# Fitting a helical minibinder to a cupin barrel

A tryptophan is the landmark of this site on the Cupin 2 conserved barrel domain protein from the Terrabacteria group. It sits in a loop beside a patch of hydrophobic strand residues, with several arginines around the edges.

Target sequence: MAAQEILGHFELAGEIDRLTPGPGASGRRAETLVKTDRLRVVLVTMLSGAALDEHTAPGPITIHALRGRFLVTVGDAEHALPAGDLIAIDTRVPHAVRALDDGAFLLTIGWGPGVTEEPAAVQS

Starting binder, 89 residues: MSEFEKELILLAGLTLILKEMVENAKTMKDIRKAEKLLNEIMMRLTMVLFNMGDEEKVKRMYKAVKKLFKKVYKEFKEKVKKVKEAEAQ

All structures here were computed, and every change in binding reflects how a prediction model judged the interface, with nothing measured.

At the start, the binder's second helix made most of the contacts. Its E35 formed a salt bridge with target R92, its M43 lay against target P58, I109 and the tryptophan, W111, and its F50 sat among target A30, V44, L52, H55 and L107. Each design was made from, and compared with, the best one so far, called the working design.

## 1. R32Y, T46L, F50L and V80L

With R32Y, T46L, F50L and V80L, the binder was predicted to bind far better, and this became the working design. Binder R32 had no stable partner, whereas tyrosine rested on target T116 and E118 and hydrogen-bonded to the E118 backbone. Leucine at 46 settled against target H55, which threonine had only grazed. Binder L50 kept just target L52 among the phenylalanine's partners, and L80, on the third helix, gave up target V115.

Binder L49 also reached target L52, while the salt bridge from binder E40 to target R40 disappeared. Closer nonpolar packing around target L52 and H55 may have helped, but no single mutation could be credited.

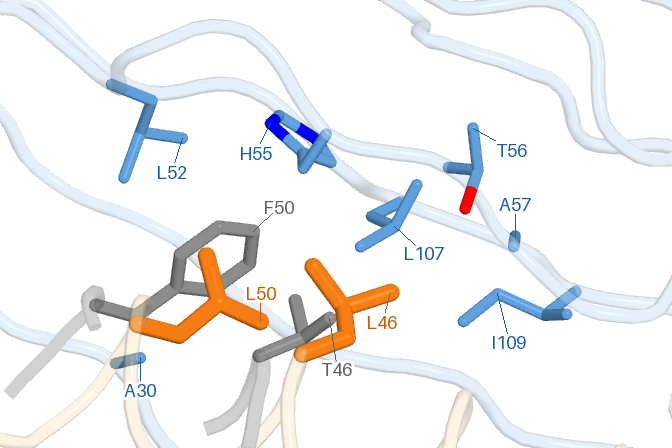
F50L and T46L near target A30, L52, H55 and L107, with old side chains in gray, new ones in orange and target residues in blue. Each close-up shows one of several predicted models, with close polar atoms joined by dashes; the discussion ignores those that don't recur across predictions.

## 2. M43Y

M43Y weakened the modelled interaction and was not kept. The methionine had touched target R40, P58, I109 and W111. Tyrosine added a hydrogen bond to target T32 but lost P58, and binder E35 lost its bond to the target T116 backbone. A rigid ring probably followed this surface less well than a flexible chain, and the return of the salt bridge between binder E40 and target R40 did not compensate.

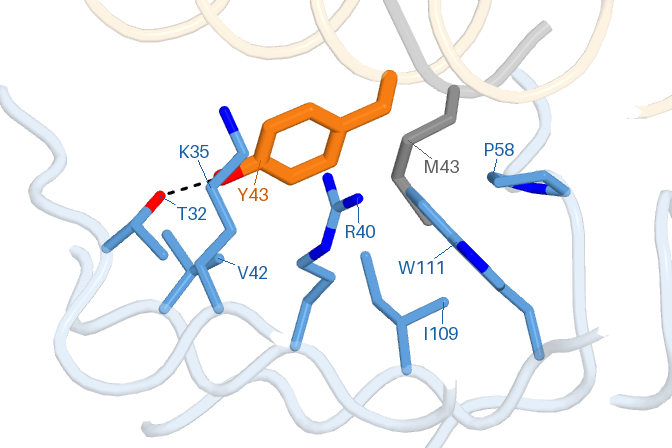
M43Y among target T32, R40, P58, I109 and W111.

## 3. Y32R, M43Y, L46A and K57R

The calculation strongly disfavored the combination of Y32R, M43Y, L46A and K57R. Binder R32 formed a salt bridge with target E118, but Y43 again missed target P58, and alanine at 46 was too short to hold target H55. Position 57, on the third helix, had no lasting contact either way. The loss exceeded that of M43Y alone, plausibly because of the space opened beside target H55, though that mutation was not isolated.

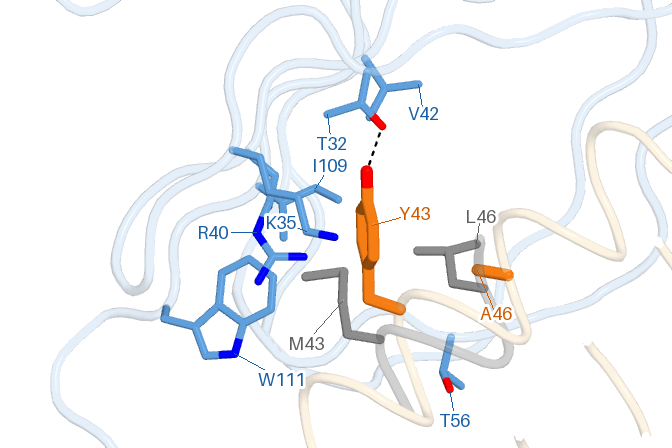
M43Y and L46A with target R40, T56, I109 and W111.

## 4. E35T, L38Y, L49K and Y73D

Together, E35T, L38Y, L49K and Y73D made the design much less likely to bind, by the model. Threonine at 35 gave up the salt bridge to target R92 and the hydrogen bonds to target V115 and T116, while aspartate at 73 lost the tyrosine's packing on R92. Binder K49 kept the backbone bond to target R28 but left target H55, and position 38 stayed peripheral.

The binder also shifted on the target, taking its M43 off target R40 and P58. Removing both contacts with R92 may have loosened that end of the interface.

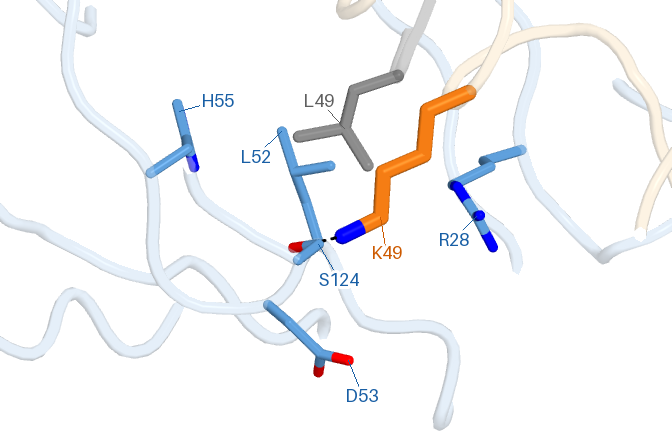
L49K beside target R28, L52, D53 and H55.

## 5. Y73V

Y73V on its own was predicted to bind worse. From the third helix, the tyrosine had reached across to target R92, where valine made no lasting contact. An aromatic ring offers an arginine a broad face to lie against, and a short, branched side chain probably could not span the gap.

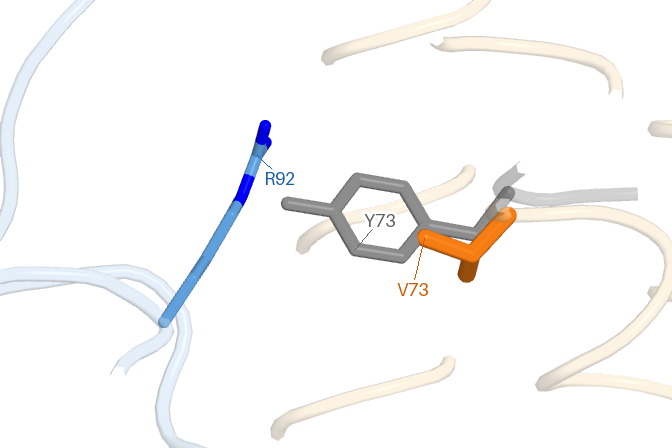
Y73V and target R92.

## 6. E35Y

The modelled interface deteriorated sharply with E35Y. Tyrosine still hydrogen-bonded to target R92 and lay against target G114 and V115, but the salt bridge was gone, as were the hydrogen bonds to target V115 and T116. This suggested that the position needed a carboxylate, which could both pair with the arginine's charge and accept hydrogen bonds from the neighboring loop.

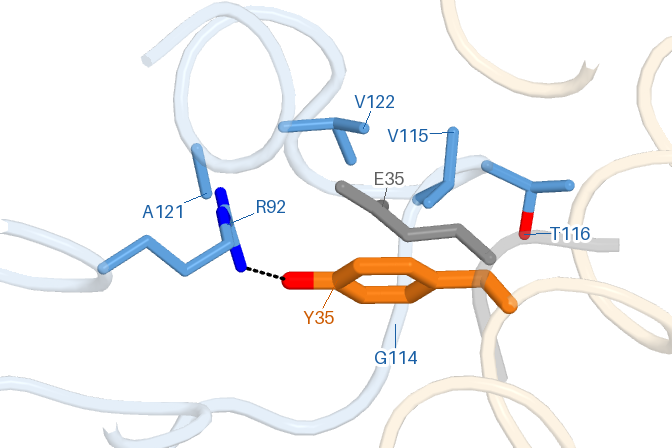
E35Y near target R92, G114, V115 and T116.

## 7. I31F, M43I, L49M and L80I

A design carrying I31F, M43I, L49M and L80I was disfavored by the calculation. Isoleucine at 43 held target P58 and W111 but no longer reached R40 or I109. Methionine at 49 reproduced the leucine's contacts, and positions 31 and 80 lost only glancing contact with target T116. The shorter reach at 43 was the likeliest cause, though the mutations were not separated.

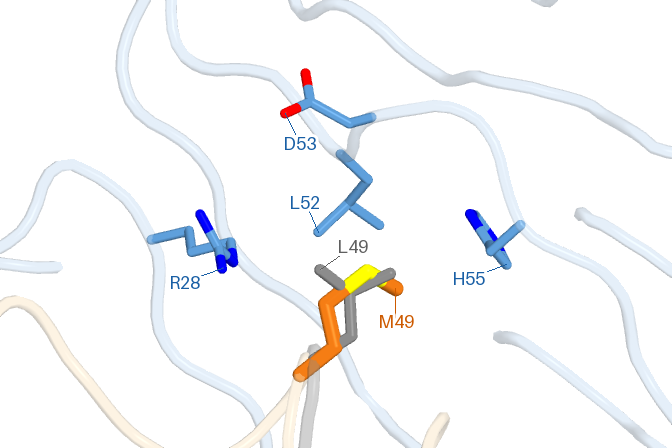
L49M beside target R28, L52, D53 and H55.

## 8. Y32F, L38Q, L46A and L50F

Predicted binding fell steeply with Y32F, L38Q, L46A and L50F. Without its hydroxyl, the ring at 32 no longer engaged target T116 or E118, and Q38 remained marginal. The restored binder F50 regained target A30, H55 and L107, but A46 lost H55 and binder L49 came off target L52. The phenylalanine's wider contacts did not rescue the design, perhaps because the neighboring packing suffered.

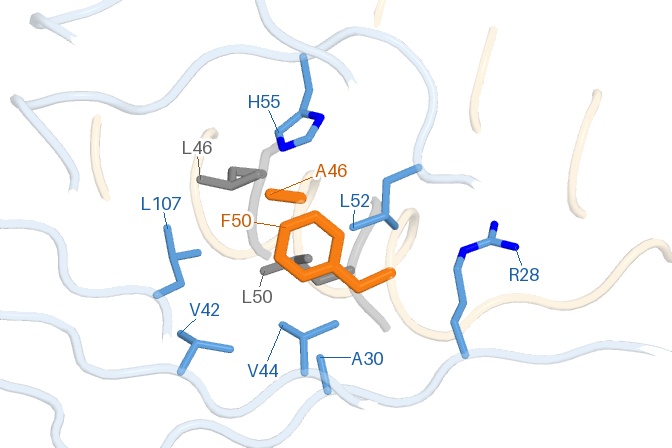
L50F and L46A with target A30, V44, L52, H55 and L107.

## 9. N51K

With N51K the modelled interaction got stronger, and the mutation was carried into the working design. The asparagine, near the end of the second helix, had only brushed target A30. Lysine hydrogen-bonded to target T32 on the same strand. Its extra length probably brought a hydrogen-bond donor within reach of the threonine.

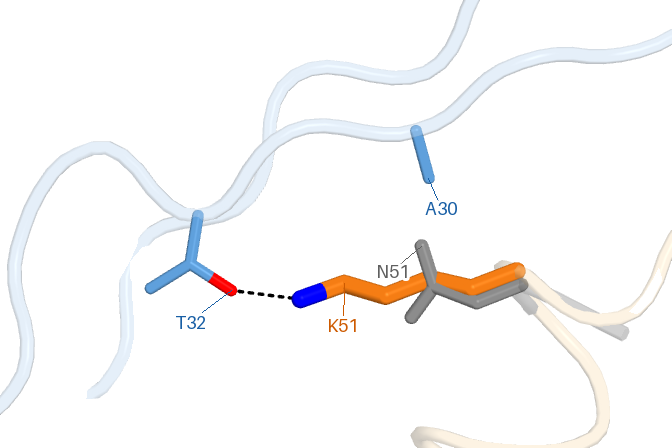
N51K near target A30 and T32.

## 10. L80T

L80T left predicted binding about the same, so the leucine stayed. Both side chains merely skimmed target T116, consistent with a position at the edge of the interface. Binder Y73 lost its packing on target R92 at no clear cost, so that contact alone may not explain the earlier effect of Y73V.

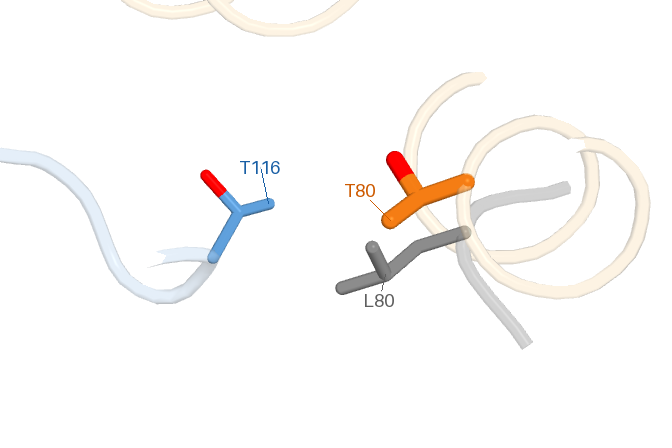
L80T and target T116.

## 11. Y32K

The calculation was essentially indifferent to Y32K, and the working design was unchanged. In that design, the tyrosine lay on target E118 and hydrogen-bonded to it. Lysine rested on target V115 instead and formed no salt bridge with the glutamate. This loop appeared to accept more than one kind of neighbor.

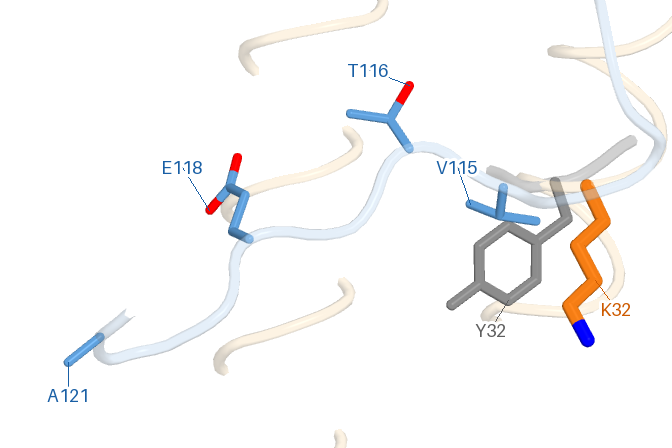
Y32K near target V115, T116 and E118.

## 12. M28E, L49N, K51R and L80F

M28E, L49N, K51R and L80F produced a design that was less likely to bind, by the model. Asparagine at 49 added a hydrogen bond to target R28 but abandoned target L52 and H55. Arginine at 51 failed to reproduce the lysine's bond to target T32, and binder L46 lost a contact it had with target A57. Neither E28 nor F80 of the binder held the target, so the mutations at 49 and 51 were the more plausible causes.

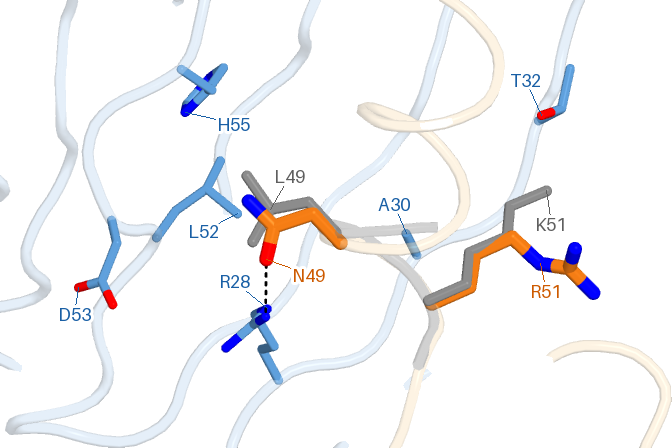
L49N and K51R with target R28, A30, T32, L52 and H55.

## 13. L50A

The modelled interface deteriorated with L50A. Alanine lost the leucine's packing on target L52, and binder L46 slipped off target A57. New backbone hydrogen bonds to target R28 did not make up the difference. A methyl group probably left this hydrophobic patch underfilled.

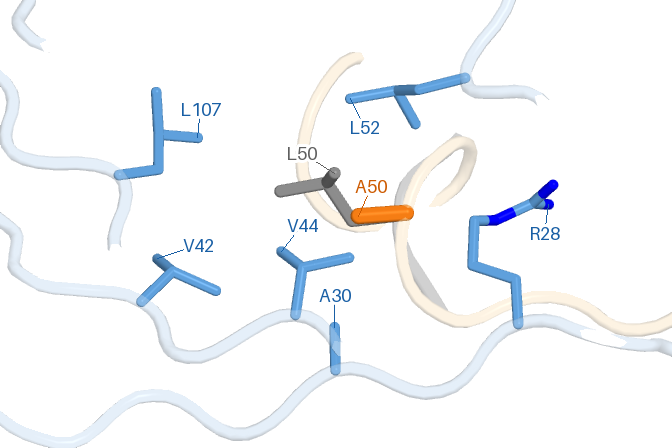
L50A among target R28, A30, V44, L52 and L107.

## 14. L50I

L50I was predicted to bind worse than the working design. Isoleucine kept the contact with target L52 and gained a backbone bond to target R28, but binder L49 lost its own hold on L52. Since the two side chains are the same size, shape seemed to matter too: branching next to the backbone may have disturbed the neighboring leucine.

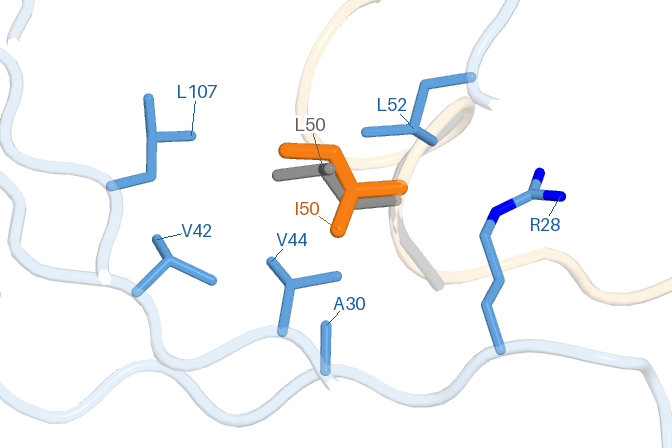
L50I among target R28, A30, V44, L52 and L107.

## 15. M43Y

Made on the working design that carried K51, M43Y weakened the modelled interaction greatly. Tyrosine again lost target P58, and this time formed no bond to target T32. Binder K51 also lost its bond to that threonine, and binder L46 left target A57. The ring may have interfered with what lysine had gained, which would account for a larger penalty than in design 2.

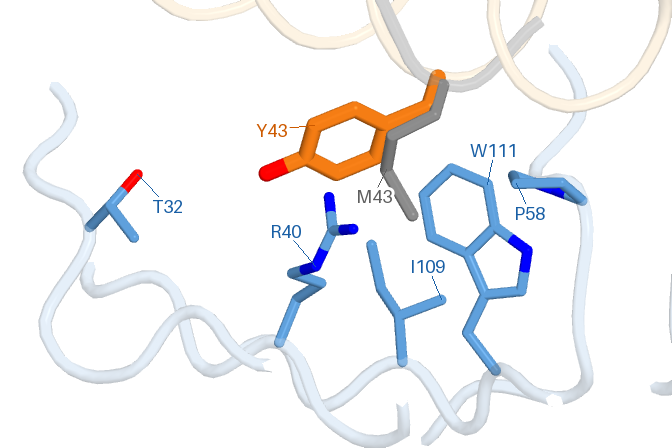
M43Y with target T32, R40, P58, I109 and W111.

## 16. Y32S

Y32S made no appreciable difference to predicted binding and was not adopted. Serine lost the tyrosine's contacts with target E118 and only grazed target T116, while binder E35 stopped packing on T116. As with lysine at this position, the contacts with E118 appeared dispensable.

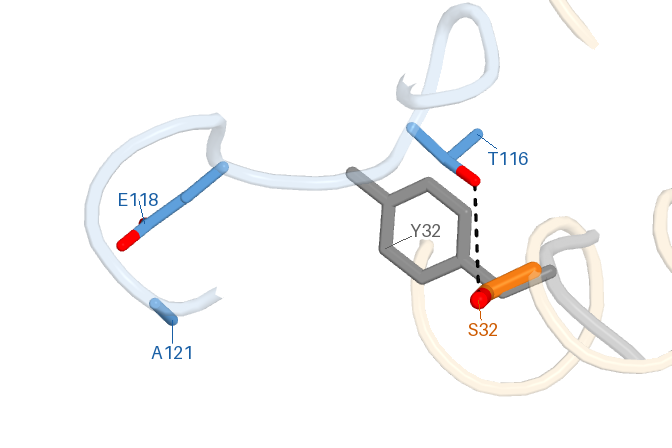
Y32S near target T116, E118 and A121.

## 17. Y32F, M43R, G53V and Y73N

The set Y32F, M43R, G53V and Y73N was strongly disfavored by the calculation. Arginine at 43 kept target P58 and W111 but lost I109 and placed a positive charge close to target R40. Binder N73 no longer reached target R92, binder F32 moved to target T116 and E117, and the loop residue V53 lost a faint contact with target S26. Charge repulsion and the loss of the ring at 73 were both plausible contributors.

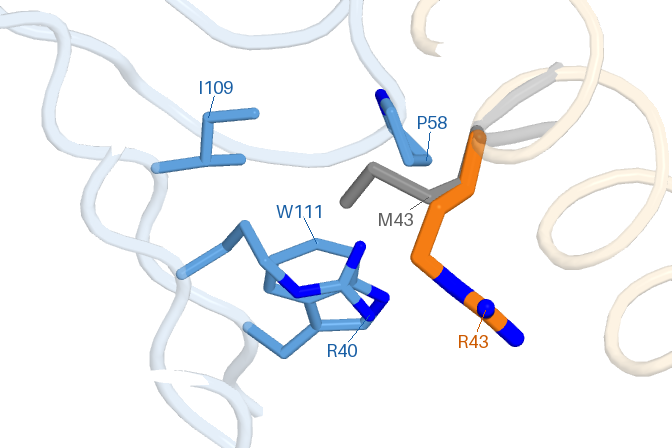
M43R among target R40, P58, I109 and W111.

## What the target wants from a binder

Design 9 was the best overall, carrying R32Y, T46L, F50L, N51K and V80L. It was predicted to bind far better than the start, with a confidently modelled interface.

Final sequence: MSEFEKELILLAGLTLILKEMVENAKTMKDIYKAEKLLNEIMMRLLMVLLKMGDEEKVKRMYKAVKKLFKKVYKEFKEKLKKVKEAEAQ

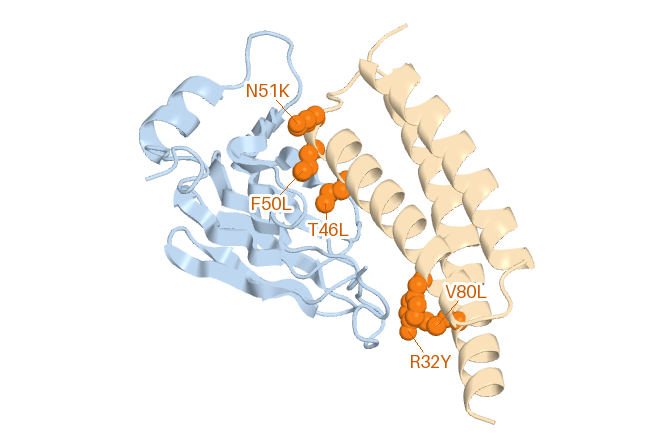
The final complex, with the target in pale blue, the binder in pale orange and the side chains that differ from the start as orange spheres.

The predictions favored a helix with a hydrophobic middle and polar anchors on either side. At binder position 43 they preferred methionine, the only residue tried that reached both target P58 and I109 along with W111. Leucines at binder 46, 49 and 50 covered target L52, H55 and A57, although only position 50 was tested alone. On one side, glutamate at binder 35 paired with target R92, with tyrosine at 73 favored nearby. On the other, lysine at binder 51 reached target T32.

Binder positions 32 and 80 looked tolerant. The calculations argued against removing the carboxylate at 35, putting tyrosine at 43, shrinking 73, or using alanine or isoleucine at 50. With less certainty, because these came in combinations, they also disfavored alanine at 46, polar side chains at 49 and a positive charge at 43, next to target R40.